Side-chain edits in a minibinder against a Psychrobacter WG repeat protein

A tryptophan, the only one at the site considered here, lies among aromatic and acidic residues in the target, a WG repeat protein from Psychrobacter. Variants of a 66-residue minibinder were ranked against this target, each made from the running best and compared with it. All structures and outcomes were predicted by computation, and none was checked by experiment.

Target sequence: MDSFSNDRAPIYEFNTELWGFIDTNGKEVVAPQYDGLGGHYGFHEGLLGVIKDDKWGFVTKTGAVAVPFIYDEIRPFREQLAGVHKGNRWGFIDGANRTVIPFKFSDDKVQRMSVTSFGATYFNFNNGTAQIEEKSDGTSVCINKLGKIVACSEW

Starting binder sequence: MIKLDDSSGGLKEELKLMKKKVEELSKDSDKNERPAFKIVNEDGEAVLFYLEIDKDGNVTVLERIN

The predicted pose of the binder on its target:
């Protein structure tokens, strides 16, 4: 079994119910201290989603905080951007927590089931576009990295 | 593989909690994304391992990491 991503693997401590991560030799690089890890448990573009006190942030492979714990939902970093949710809206940030695409997209315009599906989540860039809305006829609305409406890329 | 035996009175409750947690994590993630598990034993030593639930419902150790 191989859970390693970027030479790191998640670890869950039963005694404390906290999460950390280890290196390929089993050494704790970050001792268990987070309430949870990102839904896919891996580093994406050198950053890992972590939960502390019901808020999401991102940490580096050494545990340094790259994105503070201020979001109520996140997506993994893809194509140098991550979808993040606060104030009932989605926006997109870079790895330094700078807002690149403003927080203006409601999540009530996407199908609920796709939020939990592996690899089929809204507000996540793939091949230059991210889905931000699903119309009643089942077609999707996408944006490019400038936040402009464009045709959706193939997934 | 080494099965975790719950016949020991002191470990029985911990094994039930571990099984429950493994089951929870299995529902929410892909098989290859499941974490390693850590427990601090009675001697204060950290033991790290991968776990699974076998076809009979038992928690088994797939691999000890340390």
């Amino acid at each position: 079994m191989d859970s390693f991503s970027n030479d790191r693997a998640p670890i869950y401590e039963f005694n404390t119910e906290l999460w950390g991560f280890i290196d390929t030799n089993g050494k704790e690089v970050v001792a268990p201290q987070y309430d949870g890890l990102g839904g896919h448990y891996g580093f994406h573009e050198g950053l890992l989603g972590v939960i502390k006190d019901d808020k999401w942030g991102f940490v580096t492979k050494t545990g340094a905080v790259a994105v503070p714990f201020i979001y109520d939902e996140i997506r993994p970093f893809r194509e140098q951007l991550a979808g993040v949710h606060k104030g009932n809206r989605w926006g997109f940030i870079d790895g330094a927590n700078r807002t690149v695409i403003p927080f203006k997209f409601s999540d009530d315009k996407v199908q609920r089931m796709s939020v939990t599906s592996f690899g089929a989540t809204y507000f996540n860039f793939n091949n230059g576009t991210a889905q931000i809305e699903e119309k009643s006829d089942g077609t999707s609305v996408c944006i490019n990295k400038l936040g402009k409406i464009v045709a959706c890329s193939e997934w | 593989m080494i099965k975790l035996d719950d016949s020991s009175g002191g470990l029985k409750e911990e094994l039930k909690l571990m099984k429950k947690k493994v089951e929870e994590l299995s529902k929410d993630s892909d098989k290859n994304e499941r974490p390693a598990f850590k427990i601090v034993n009675e001697d204060g030593e950290a033991v790290l391992f991968y776990l699974e639930i076998d076809k009979d419902g038992n928690v088994t150790v797939l691999e000890r990491i340390n």

1. E33L with K38N, both in the binder's first strand, was predicted to be deleterious. The edits removed two charged side chains, but neither this variant nor the start could be placed reliably on the target, so contacts offered no explanation. The start remained the running best.

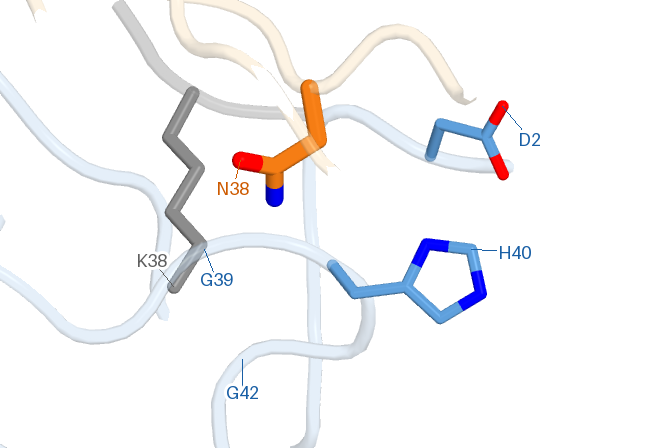
K38N is shown near target Asp2, Gly39, His40 and Gly42, with the old binder laid onto the new pose (old side chain gray, new orange, target residues blue). Each close-up shows one of several predicted models, with close polar atoms joined by dashes; the discussion ignores those that don't recur across predictions.

2. S26Y, in the binder's helix, was predicted to be strongly beneficial, and it was carried forward. The binder now took up a well-defined position. Its new Tyr26 made no consistent contact with the target, however, so the benefit of the larger, aromatic side chain may have been indirect.

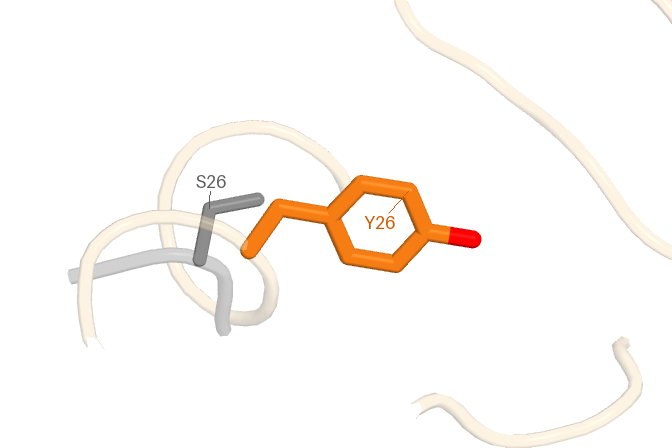
S26Y is shown with no target residue close enough to be drawn.

3. For F37A, in the first strand, the prediction was strongly deleterious. Binder Phe37 had rested against target Tyr12 and Phe14, whereas alanine only grazed Ile11 and Tyr12. The binder shifted, its Glu33 leaving target His40 and its Pro35 leaving target Trp19, although new contacts formed elsewhere. In this design, the cluster of aromatic rings probably helped hold the strand in place.

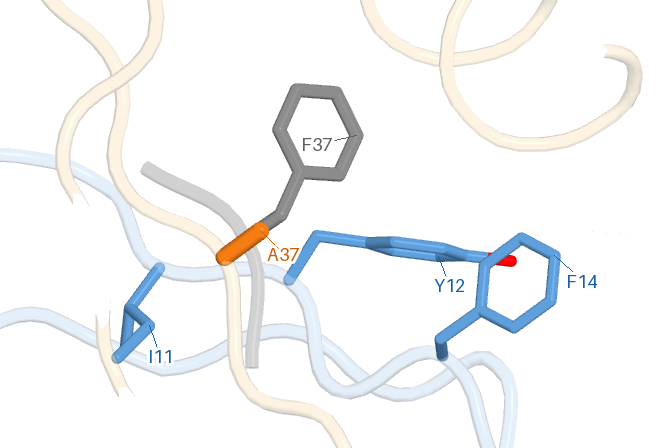
F37A is shown with target Ile11, Tyr12 and Phe14.

4. Pairing F37A with Y50L, in the second strand, was predicted to be deleterious. The ring packing was lost again, along with the hydrogen bond from binder Tyr50 to target Ser3. In the shifted pose, binder Leu17 and Met18 met target Phe14 and Tyr12, respectively, and binder Lys21 formed a salt bridge with target Glu17. These helix contacts may explain why the setback was smaller than with F37A alone.

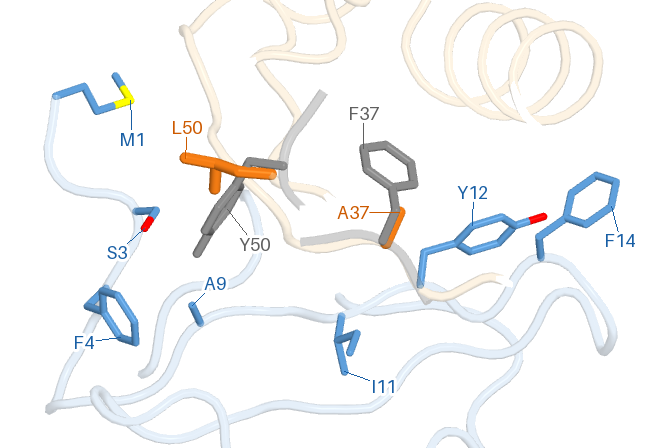
F37A and Y50L appear with target residues including Ser3, Ile11, Tyr12 and Phe14.

5. Together, E14Q in the helix and Y50L were predicted to be strongly deleterious. Binder Glu14 had lacked a regular partner on the target, while leucine at position 50 could not replace the hydrogen bond to target Ser3. The variant had no dependable placement, and this trial could not divide the cost between the edits.

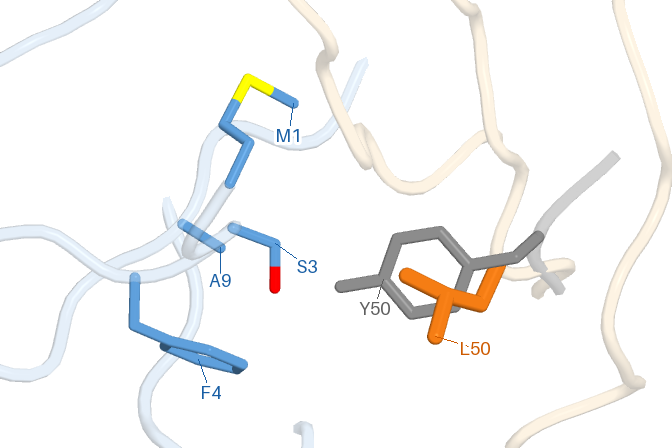
Y50L is shown with target Met1, Ser3, Phe4 and Ala9.

6. F37L with Y50L was predicted to be strongly deleterious. Binder Leu37 kept contact with target Tyr12 but not Phe14, and Leu50 merely brushed target Met1 and Ser3 as the pose moved. Leucine preserved more packing at position 37 than alanine had in trial 4, yet fared worse, so local packing alone did not explain the ranking.

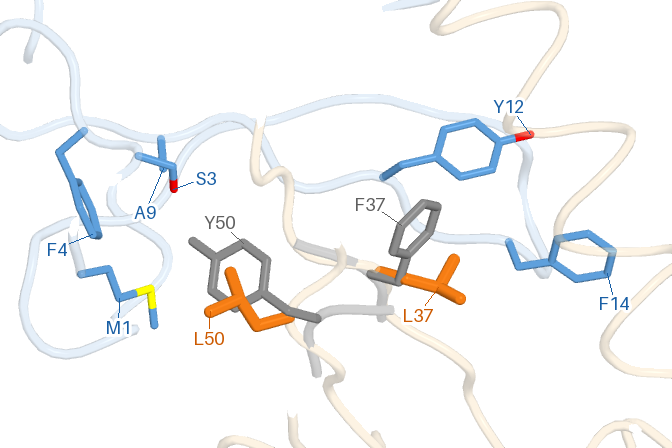
F37L and Y50L appear with target residues including Met1, Ser3, Tyr12 and Phe14.

7. The first-strand pair F37I and I39N drew a strongly deleterious prediction. Binder Ile37 lay against target Tyr12 but missed Phe14, while Asn39 only skimmed target Phe14 and Asn15, much as Ile39 had skimmed Asn15. Either the lost ring or the asparagine, which is polar and less suited to strands, could have been responsible.

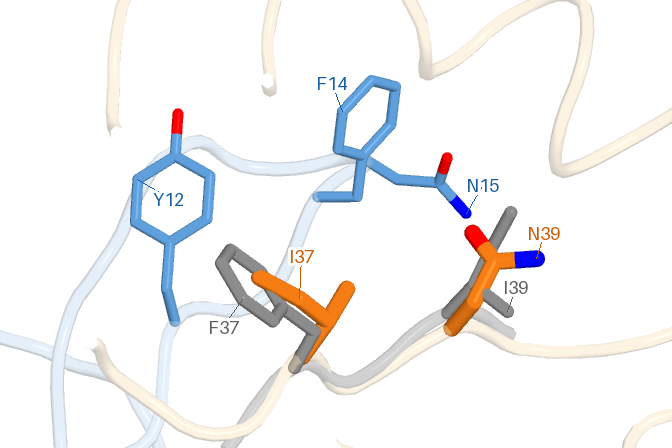
F37I and I39N are shown with target Tyr12, Phe14 and Asn15.

8. K38H with Y50W was predicted to be strongly deleterious. Binder Lys38 had formed salt bridges with target Glu13 and Glu28, packed against Ile11, and made backbone hydrogen bonds with Tyr12 and Phe14. The variant could not be positioned with confidence. Histidine, shorter and mostly uncharged, probably served the two acids poorly, though the bulky tryptophan may also have contributed.

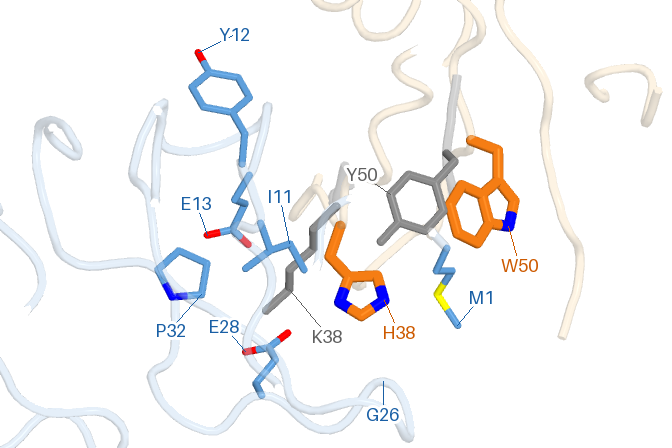
K38H and Y50W are laid onto the earlier design's pose, near target residues including Met1, Ile11, Glu13 and Glu28.

9. Combining E33Q and Y50V was predicted to be strongly deleterious. Binder Glu33 had leaned on target His40 and hydrogen-bonded to it, but neither Gln33 nor Val50 held a lasting contact. Binder Pro35 also came away from target Pro10 and Trp19. New contacts between the helix and target Tyr41 apparently did not make up for these losses.

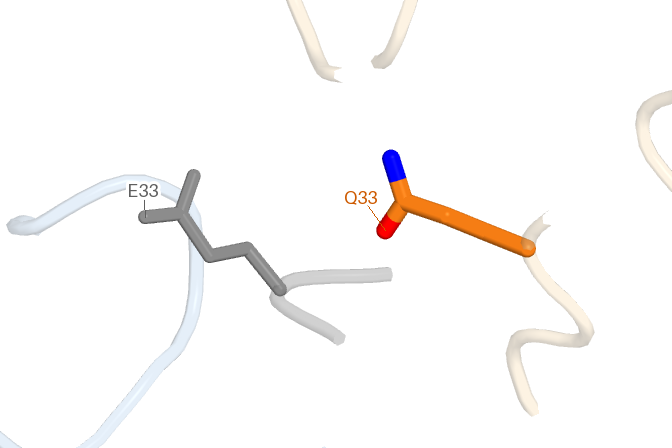
E33Q is shown with the old binder laid onto the new pose and no target residue near enough to draw.

10. For K12S in the helix together with Y50L, the prediction was strongly deleterious. Binder Lys12 had made no persistent target contact, whereas Tyr50 had bonded to target Ser3. The variant's placement became uncertain, leaving no new contacts to interpret.

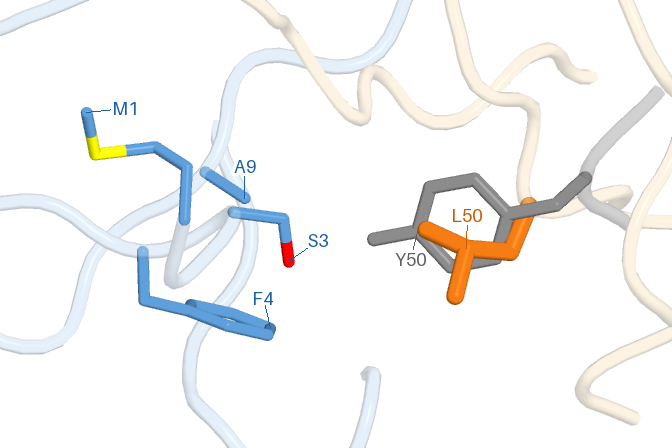
Y50L appears beside target Met1, Ser3, Phe4 and Ala9.

11. Y50L alone was predicted to be strongly deleterious. This single edit left the binder without a reliable pose, so it could have accounted for trials 5 and 10. The running best seemed to depend on its Tyr50, perhaps through the hydrogen bond to target Ser3.

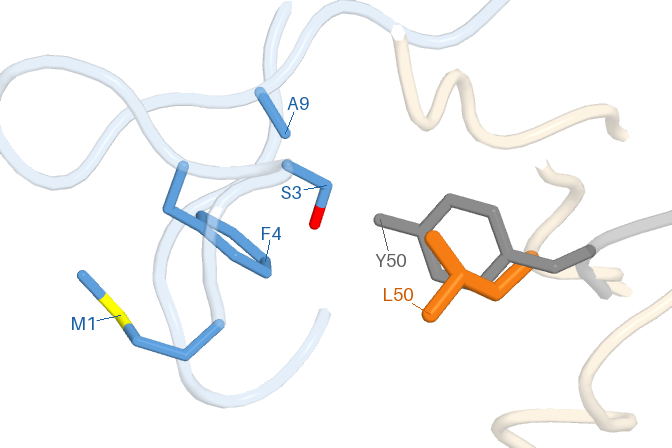
Target Met1, Ser3, Phe4 and Ala9 are drawn around Y50L.

12. K38S with Y50L was predicted to be strongly deleterious. No trustworthy pose emerged. Serine could not reproduce the salt bridges from binder Lys38 to target Glu13 and Glu28, but its own cost was hidden by that of Y50L.

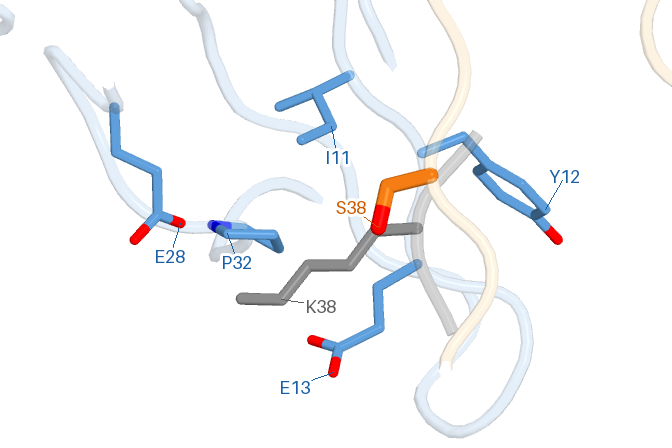
K38S is shown with target Ile11, Tyr12, Glu13, Glu28 and Pro32.

13. P35I in the first strand, together with Y50L, was predicted to be beneficial, and both edits joined S26Y in the running best. Binder Ile35 covered target Pro10 and Trp19, as proline had, and Leu50 had no stable partner. The pose shifted, bringing binder Leu17 onto target Phe14 and binder Tyr26 onto target His40. Comparison with trial 11 credited the gain to P35I. Isoleucine favors strands and has the backbone NH that proline lacks, so a more regular strand may have made the bond to target Ser3 dispensable.

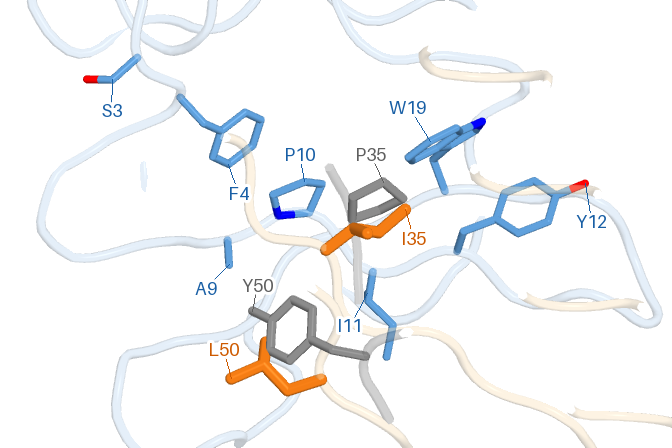
P35I and Y50L appear with target residues including Ser3, Pro10 and Trp19.

14. L25E in the helix, with F37I, was predicted to be deleterious. Binder Leu25 had nestled against target Tyr12 and Trp19, whereas glutamate made only a glancing contact with Tyr41. Binder Ile37 again missed target Phe14, although the helix gained contacts there. A charge probably suited the aromatic patch poorly, but the two edits were not separated.

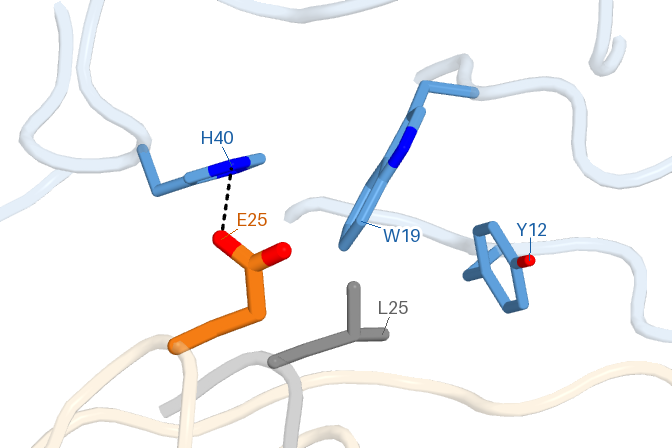
L25E is shown with target Tyr12, Trp19 and His40.

15. K38S with the second-strand edit D54E gave a strongly deleterious prediction. The binder lost its well-defined placement. Because D54E was a conservative change at a position without regular target contact, the loss of binder Lys38 and its salt bridges was the likelier cause.

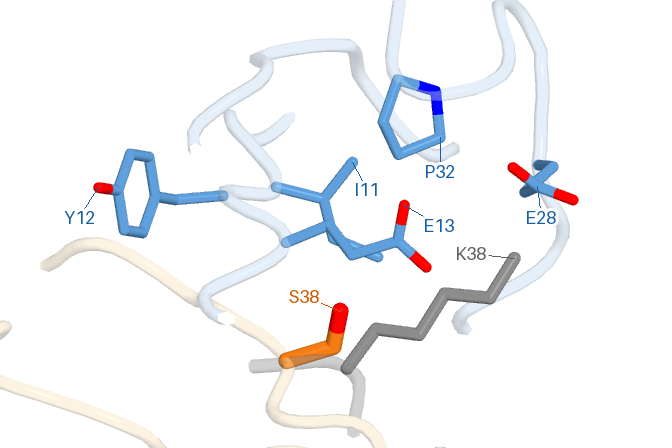
K38S appears beside target Ile11, Tyr12, Glu13, Glu28 and Pro32.

16. L25F with F37A was predicted to be beneficial, and both edits were carried forward. Binder Phe25 lay against target Trp19 and Gly36, while Ala37 scarcely reached target Ile11 and Tyr12. Binder Met18 now engaged target Tyr12 and Phe14, the former partners of binder Phe37. The helix may thus have taken over the missing ring's role. Since the background had also changed since trial 3, neither edit could be credited alone.

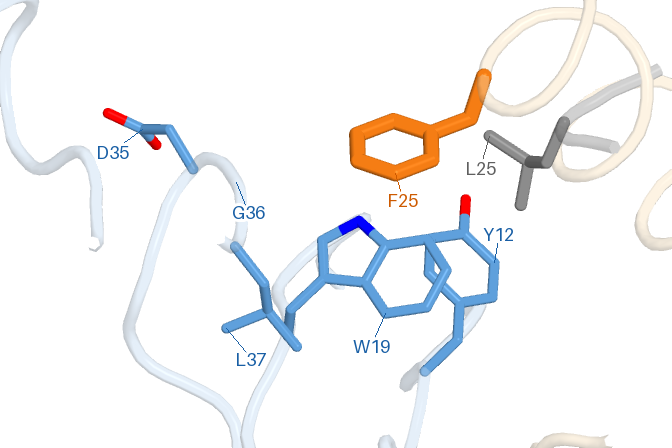
L25F is shown with target Tyr12, Trp19, Asp35, Gly36 and Leu37.

17. M18Y with E33T was predicted to be strongly deleterious. Binder Tyr18 hydrogen-bonded to the backbone of target Phe14 and packed against Phe14 and Glu17, but gave up methionine's contact with Tyr12. Binder Thr33 did not hold target His40, and binder Leu17 left target Phe14. A rigid ring may have fitted less well than flexible methionine, or the shorter side chain at position 33 may have borne the cost.

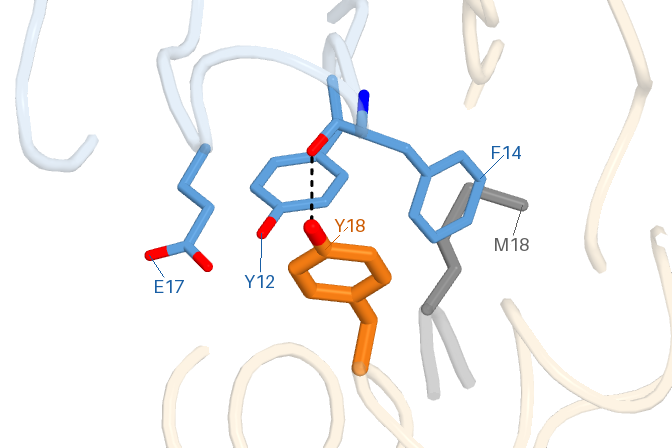
M18Y is shown near target Tyr12, Phe14 and Glu17, with the old binder laid onto the new pose.

The overall best was the design from trial 16, which carried L25F, S26Y, P35I, F37A and Y50L. It ranked far above the start and had a confidently predicted interface.

Final binder sequence: MIKLDDSSGGLKEELKLMKKKVEEFYKDSDKNERIAAKIVNEDGEAVLFLLEIDKDGNVTVLERIN

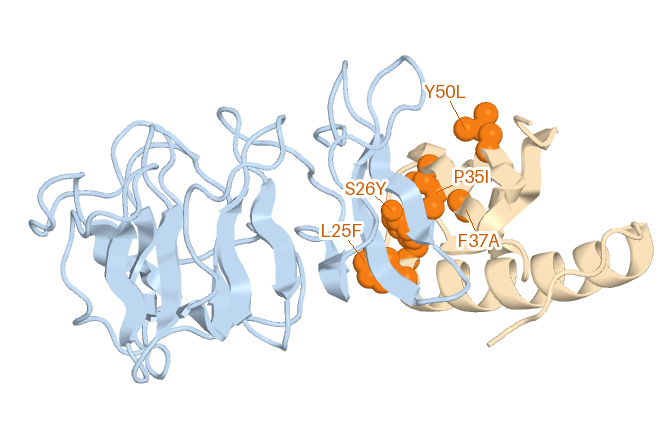
The final complex is shown with the target pale blue, the binder pale orange and the side chains that differ from the start as orange spheres.

The predictions favored a binder that paired a strand with the target's backbone, through binder Ala36, Lys38 and Val40 along target Pro10 to Asn15. On that strand they preferred a strand-forming hydrophobic residue at position 35, against target Pro10 and Trp19, and a long, positive side chain at 38, reaching target Glu13 and Glu28. They also favored a helix that covered the target's aromatic rings with hydrophobic side chains: binder Leu17, Met18 and Val22 over target Tyr12 and Phe14, and binder Phe25 and Tyr26 on target Trp19. Around these, binder Lys21 paired with target Glu17, and binder Tyr26, Lys31 and Glu33 met target His40.

The predictions disfavored variants that replaced binder Lys38 or Glu33, or placed an acid at 25, tyrosine at 18 or asparagine at 39, although each of these came with a second edit. They also argued against removing binder Phe37 or Tyr50 in isolation. Leucine at 50 was favored only alongside Ile35, and alanine at 37 only in a design that also carried Phe25 and Ile35.